# An antibody against the helical surface of a DUF910 protein

A phenylalanine stands out on a helix of this DUF910 family protein from Bacilli, with a leucine one turn away and many lysines and arginines nearby. The binder facing that surface is an antibody Fv.

Target sequence: MKTVYDVRQLLKKYGTFVYTGDRIGDIELMEMEIDDLFSYKFIHQDDYTFAKLILRKERTRLSRREEKW

Starting design: VH: EVKLEESGGGLVQPGGSMKLSCVASGFTSDFIDINWVRQSPEKGLEWVAEILAYLDKAVTYYAESVKGRFTISSDKSKRSVYLQMNNLRAEDTGIYFCSLDDDGDEYWGQGTLVTVSS VL: QAVVTQESALTTSPGETVTLTCRSSTGAVGDEQEANWVQEKPDHLFTGLIGGTSYRIPGVPARFSGSLIGDKAALTITGAQTDDEAIYFCALEADNTWVFGGGTKLTVL

Structure prediction before any mutation:
């Protein structure tokens, strides 16, 4: 698991689709859904750990588009 | 300042083994995302392997040409990544670089030369 | 087994806009396929320019931009400078692997 696409496929496997038109908002909702899947034991700790990291990395990347030099 | 320093290259016979090291400093991320990339006159740049290490876990990825022969690993406490290369072939000859992805900011080392020759 | 194709060489002049392209043999470069651009200068000096298709790495001059043009990834240099003479590689991510193109030798005369 390495990309946001991989996280979306994981969520899709459990019937979750996150497409709000706001990329930051989508990331935040995906983080919440990943937390839920882990808390209910649907995913293992490895998938949880790297899914959360991937979503955090994407949030950082998107916020850099708004940063000033 | 982010700095990368490769070491461990040299001359080795076909079928031999060699271990490369990449020491990374100055990055601020709490994860390691490092790739090995090699350069040769015949093939140009060729991606070799990647490690993404976070907390006490890591995921690794390999080019098909090296799968089963090369092993990438990390030691987070030493801020180091290693490439163990076994059953080396002439086509593995090249300059080996480590590159660090620090949350989208990409840094490259200066490379270490690996020569596989009789 | 993907092959990534770049122009082997391009020539431009100072102040001109030049676009380098990067094509995958397995299909169109799209939103789900990340494209990175890296510059090589003499003595194997590699500098990352663009990540994630369009993210310009801090410290990279604003004249460099990354985009998708049709089915290809593109690196555009708006107002090329003589110091931009270098070899430019793209790398495309697919199935958790990276494939580099053969590189484009840019000459600025």

All structures and binding changes here are computed by structure prediction, and none is measured at the bench. Binder residues carry H: or L: for the heavy or light chain, target residues have no prefix, and numbering is sequential along each chain. Each mutant is made from, and compared with, the best design so far, called the incumbent.

## The aromatic residues of CDR-H2 and CDR-H1

H:Y54M, in CDR-H2, is predicted to impair binding severely. H:Tyr54 lies across Thr49, Phe50 and Leu53 and hydrogen-bonds to Arg56, whereas the mutant cannot be placed reliably on the target. Methionine is hydrophobic too, but a flexible chain is probably a poor stand-in for a flat ring.

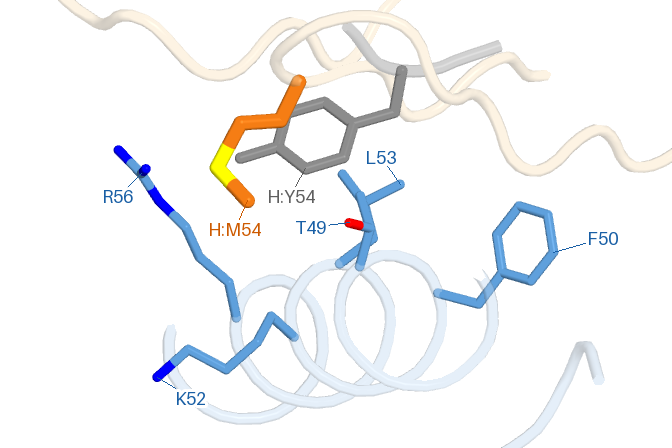
H:Y54M near Thr49, Phe50, Leu53 and Arg56, with the old side chain in gray, the new one in orange and target residues in blue. Each close-up shows one of several predicted models, with close polar atoms joined by dashes; some don't hold up in repeat predictions, and the text doesn't count them.

H:F31Y, in CDR-H1, is computed to be favorable, and this mutant becomes the incumbent. Both rings rest against Leu53 and Lys57, while elsewhere L:Tyr55 loses its hydrogen bond to Arg64. These contacts do not explain the gain, though a hydroxyl may suit the polar surroundings of a lysine.

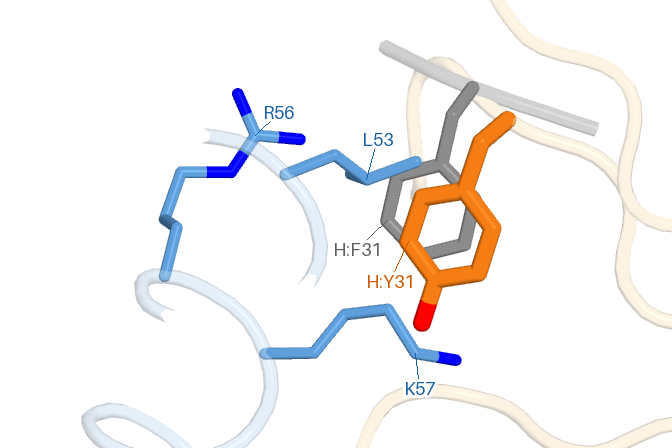
H:F31Y beside Leu53, Arg56 and Lys57.

## The surface around Arg64

With L:Y55W, in CDR-L2, predicted binding is essentially unchanged, so the incumbent stays. Tyrosine leans on Arg64, and tryptophan reaches Arg65 as well. Aromatic rings often stack with arginine, but the wider contact brings no evident benefit.

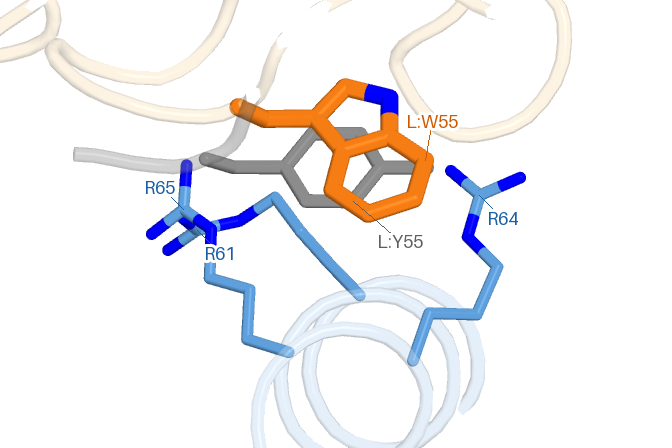
L:Y55W among Arg61, Arg64 and Arg65.

H:D102W, in CDR-H3, is computed to be neutral and is not kept. The backbone hydrogen bond between H:Asp102 and Arg64 gives way to a glancing contact. H:Asp101 also loses a salt bridge with Lys57, while L:Tyr55 gains contact with Arg61. These changes may cancel, or each may matter little.

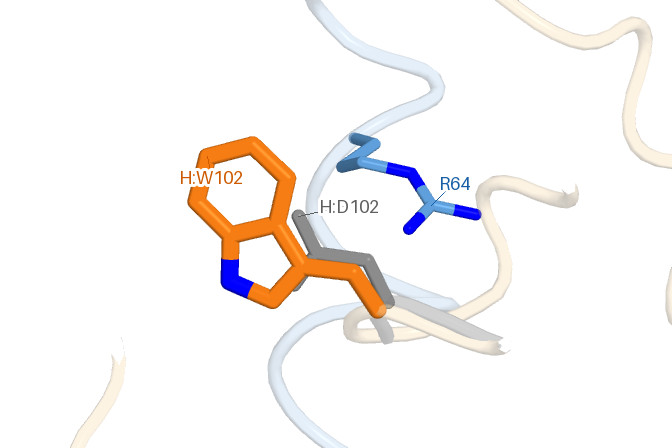
H:D102W next to Arg64.

## The heavy chain along the Phe50 helix

The CDR-H2 mutant H:L52K is expected to be a much weaker binder. Leucine nestles among Lys2, Phe50 and Leu53, whereas lysine keeps only Phe50 and hydrogen-bonds to the Met1 backbone. The pose shifts, giving H:Asp103 a salt bridge with Arg56 but breaking the one between H:Asp33 and Lys57. A positive charge is probably unwelcome in a hydrophobic spot beside Lys2.

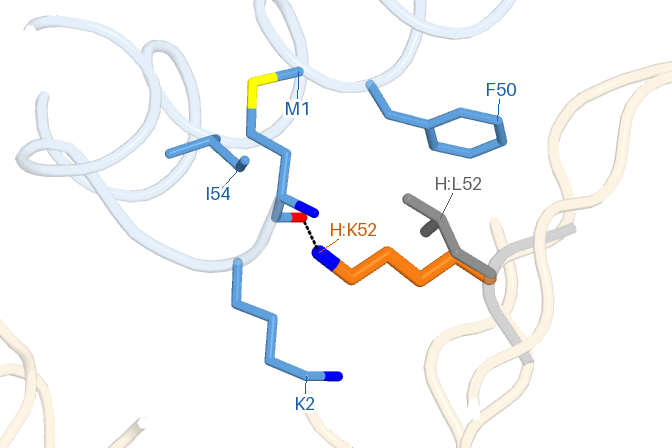
H:L52K near Met1, Lys2 and Phe50, with the old binder laid onto the new pose.

With H:Y54A, the modelled interface deteriorates sharply. Alanine only grazes Thr49, Phe50 and Leu53, which the tyrosine covers, and H:Asp103 leaves Thr60. L:Tyr55 regains its hydrogen bond to Arg64, apparently a poor exchange for so much hydrophobic contact.

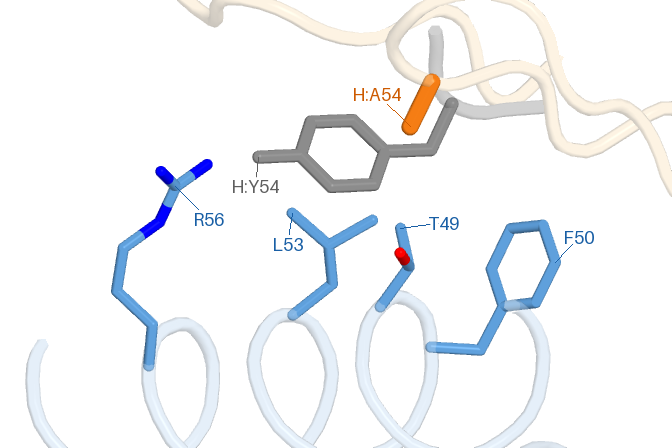
H:Y54A opposite Thr49, Phe50 and Leu53.

H:D33L, in CDR-H1, is computed to be unfavorable. Aspartate forms a salt bridge with Lys57, which leucine merely brushes, and new light-chain hydrogen bonds to Arg61 and Arg64 do not compensate. H:Asp101 loses its bridge to Lys57 too, but that also happens in the neutral H:D102W mutant, so the charge at H:33 is likely the more important one.

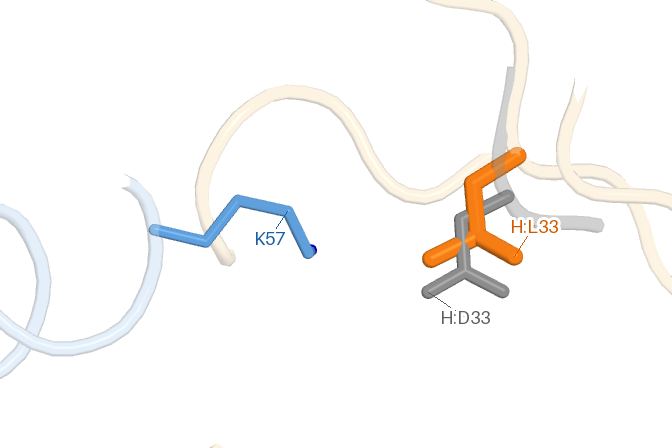
H:D33L beside Lys57.

H:Y31W is predicted to impair binding greatly. Tryptophan meets Leu53 and Lys57 as tyrosine does, yet in CDR-H3 H:Asp101 loses Lys57 and H:Asp103 loses Thr60. The bulkier ring may disturb the seating of that neighboring loop.

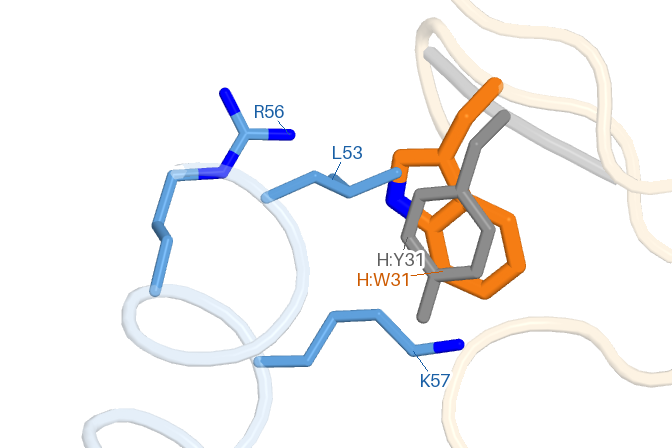
H:Y31W with Leu53, Arg56 and Lys57.

H:Y31I is expected to give a far weaker binder. The incumbent's ring lies against Leu53 and Lys57, but the mutant has no dependable pose from which to read contacts. A branched aliphatic side chain presumably cannot offer the same flat face.

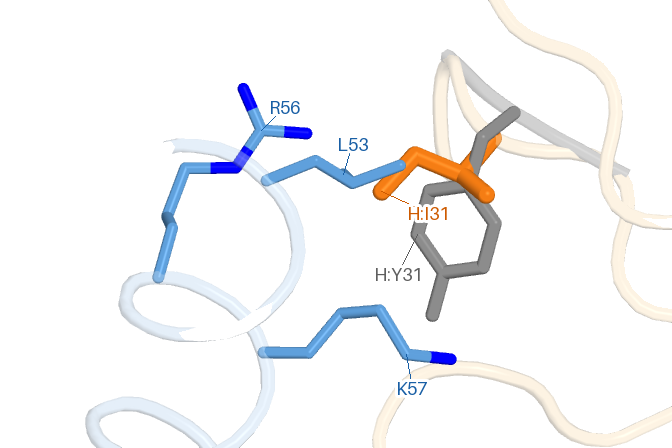
H:Y31I near Leu53, Arg56 and Lys57, with the mutant laid onto the earlier design's pose.

The modelled interface deteriorates markedly with H:Y31V. Valine retains Leu53 but loses Lys57, and the H:Asp101 salt bridge to that lysine also goes. Valine seems too short to span both target residues.

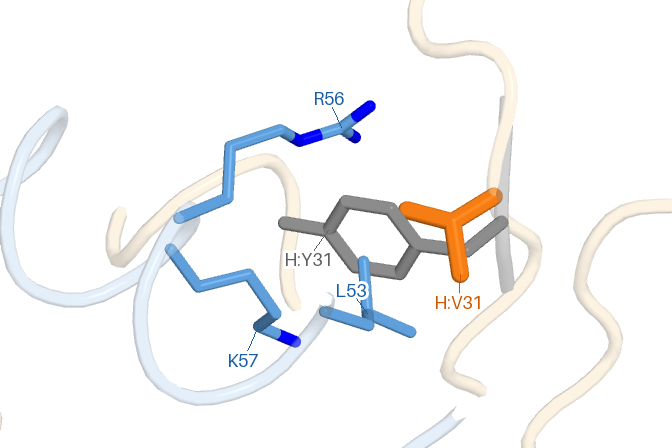
H:Y31V facing Leu53, Arg56 and Lys57.

H:Y31Q is computed to be highly unfavorable. No trustworthy arrangement of the complex emerges, so the fate of the Leu53 and Lys57 contacts is unknown. Glutamine can hydrogen-bond as tyrosine can, which suggests that polarity without the ring is insufficient.

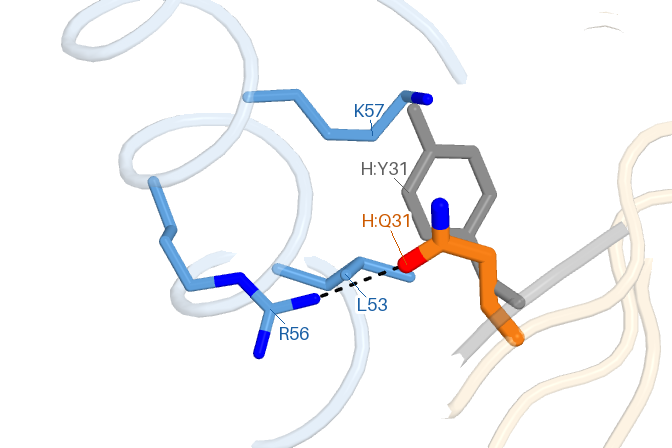
H:Y31Q alongside Leu53, Arg56 and Lys57.

Back in CDR-H2, H:Y54K is predicted to impair binding drastically. It removes the ring that covers Thr49, Phe50 and Leu53, and the binder's placement becomes uncertain. A flexible cation probably suits neither this hydrophobic patch nor nearby Arg56.

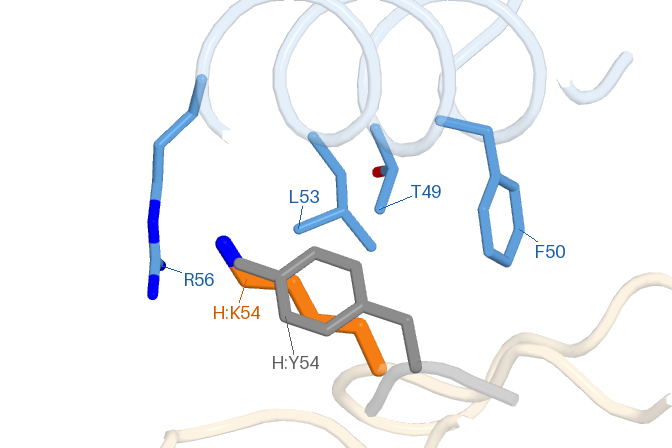
H:Y54K near Thr49, Phe50, Leu53 and Arg56.

The H:L52M mutant is expected to be a weaker binder. Methionine holds on to Phe50 but gives up leucine's contacts with Lys2 and Leu53, and L:Asn96 no longer rests against Lys2. The penalty is smaller than with lysine, suggesting that both hydrophobicity and leucine's branched shape count. The incumbent still carries only H:F31Y.

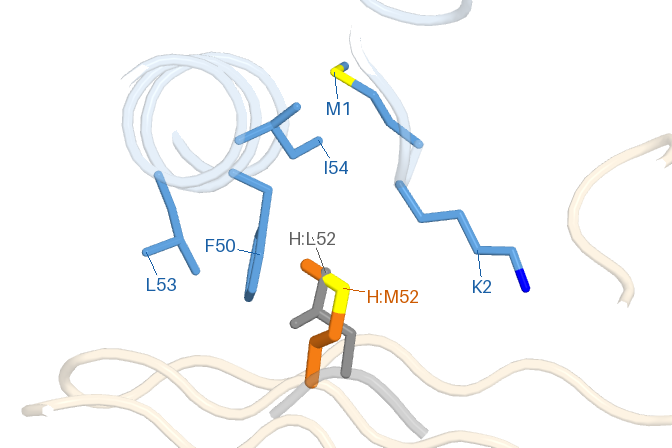
H:L52M among Lys2, Phe50 and Leu53.

## The light chain near Arg61, and CDR-H2 near Thr49

L:G51N, in the framework beside CDR-L2, is predicted to improve binding and is carried forward. Glycine makes no consistent target contact, whereas asparagine hydrogen-bonds to Arg61, a plausible source of the gain. L:Tyr55 also picks up Arg61, and H:Asp103 meets Lys57. However, L:Glu34 now sits close to Glu58, putting two negative charges together.

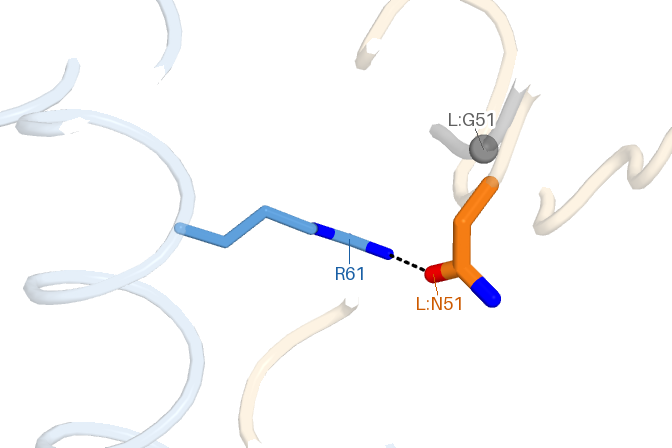
L:G51N next to Arg61.

With L:E34Y, in CDR-L1, the modelled interface improves, and the substitution joins the incumbent. Glutamate forms a salt bridge with Arg61 at the price of approaching Glu58, while the uncharged tyrosine settles against Thr3 and Arg61. L:Asp31 gains salt bridges with Arg23 and Arg61, plus a backbone hydrogen bond with the latter, although some heavy-chain contacts with Lys2, Lys57 and Arg64 lapse. Relieved repulsion, new packing and the engagement of L:Asp31 may all contribute.

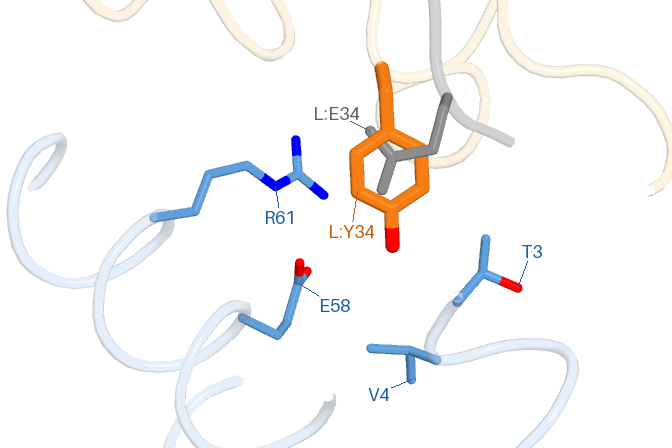
L:E34Y with Thr3, Val4, Glu58 and Arg61.

L:Y55F is computed to be unfavorable. Tyrosine lies against Arg64, but phenylalanine sits on Arg61, Leu62 and Arg65. The heavy chain gains contacts with Lys57, Thr60 and Arg64, while L:Asp31 loses its salt bridges with Arg61 and Arg65. Since tryptophan is tolerated in an earlier incumbent, a polar group on the ring may help to keep it beside Arg64.

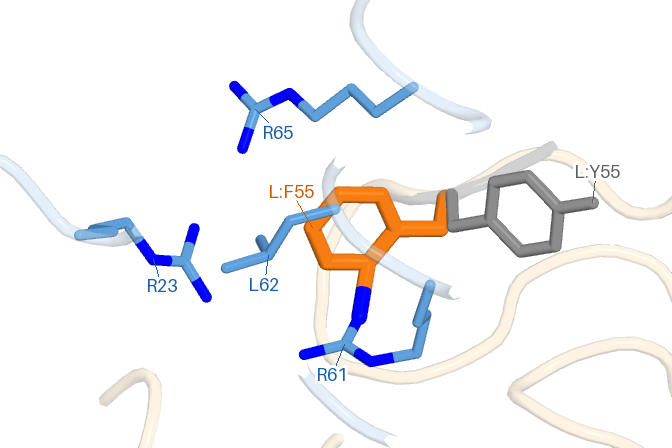
L:Y55F near Arg61, Leu62 and Arg65, with the old binder laid onto the new pose.

H:Y54T is expected to make a much weaker binder. With the tyrosine gone from Thr49, Phe50 and Leu53, the prediction settles on no convincing pose. Small, polar threonine probably shares the shortcoming of methionine, alanine and lysine, none of which has a broad ring.

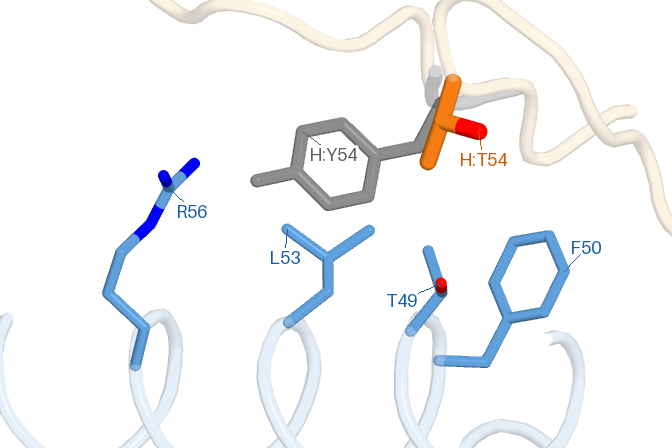
H:Y54T opposite Thr49, Phe50 and Leu53.

## The whole interface

The best design combines H:F31Y, L:G51N and L:E34Y. It is predicted to bind far better than the starting design, and its interface is modelled with confidence.

Final design: VH: EVKLEESGGGLVQPGGSMKLSCVASGFTSDYIDINWVRQSPEKGLEWVAEILAYLDKAVTYYAESVKGRFTISSDKSKRSVYLQMNNLRAEDTGIYFCSLDDDGDEYWGQGTLVTVSS VL: QAVVTQESALTTSPGETVTLTCRSSTGAVGDEQYANWVQEKPDHLFTGLINGTSYRIPGVPARFSGSLIGDKAALTITGAQTDDEAIYFCALEADNTWVFGGGTKLTVL

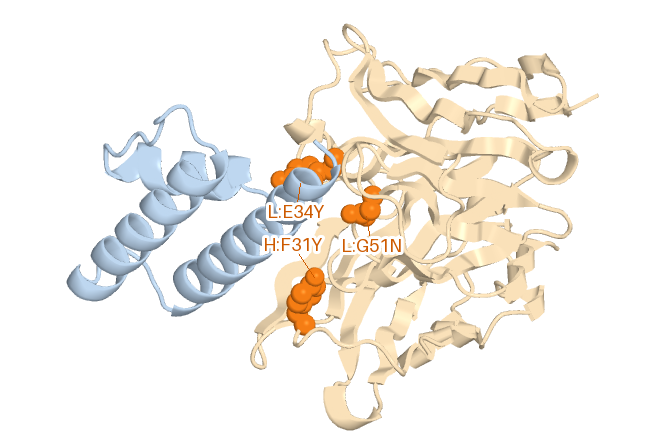
The final complex, with the target in pale blue, the binder in pale orange and side chains that differ from the start as orange spheres.

The predictions favor closely fitted hydrophobic cover over Phe50 and Leu53, with tyrosine at H:54, leucine at H:52 and a single six-membered ring, preferably tyrosine, at H:31. Other aromatics at H:54 remain untested.

Around that core, they favor partners for the target's positive charges. H:Asp33 pairs with Lys57, and the final model also pairs H:Asp30 with Arg56, H:Glu50 with Lys2, and L:Asp31 with Arg23, Arg61 and Arg65, though only H:Asp33 is tested by substitution. Near Arg61, the preferred residues are tyrosine at L:34 and asparagine at L:51, although the asparagine's hydrogen bond is not evident in the final model. At L:55, a ring with a polar group fares best.

The predictions argue against non-aromatic residues at H:31 or H:54, tryptophan at H:31, lysine or methionine at H:52, phenylalanine at L:55, loss of the charge at H:33, and glutamate at L:34 beside Glu58.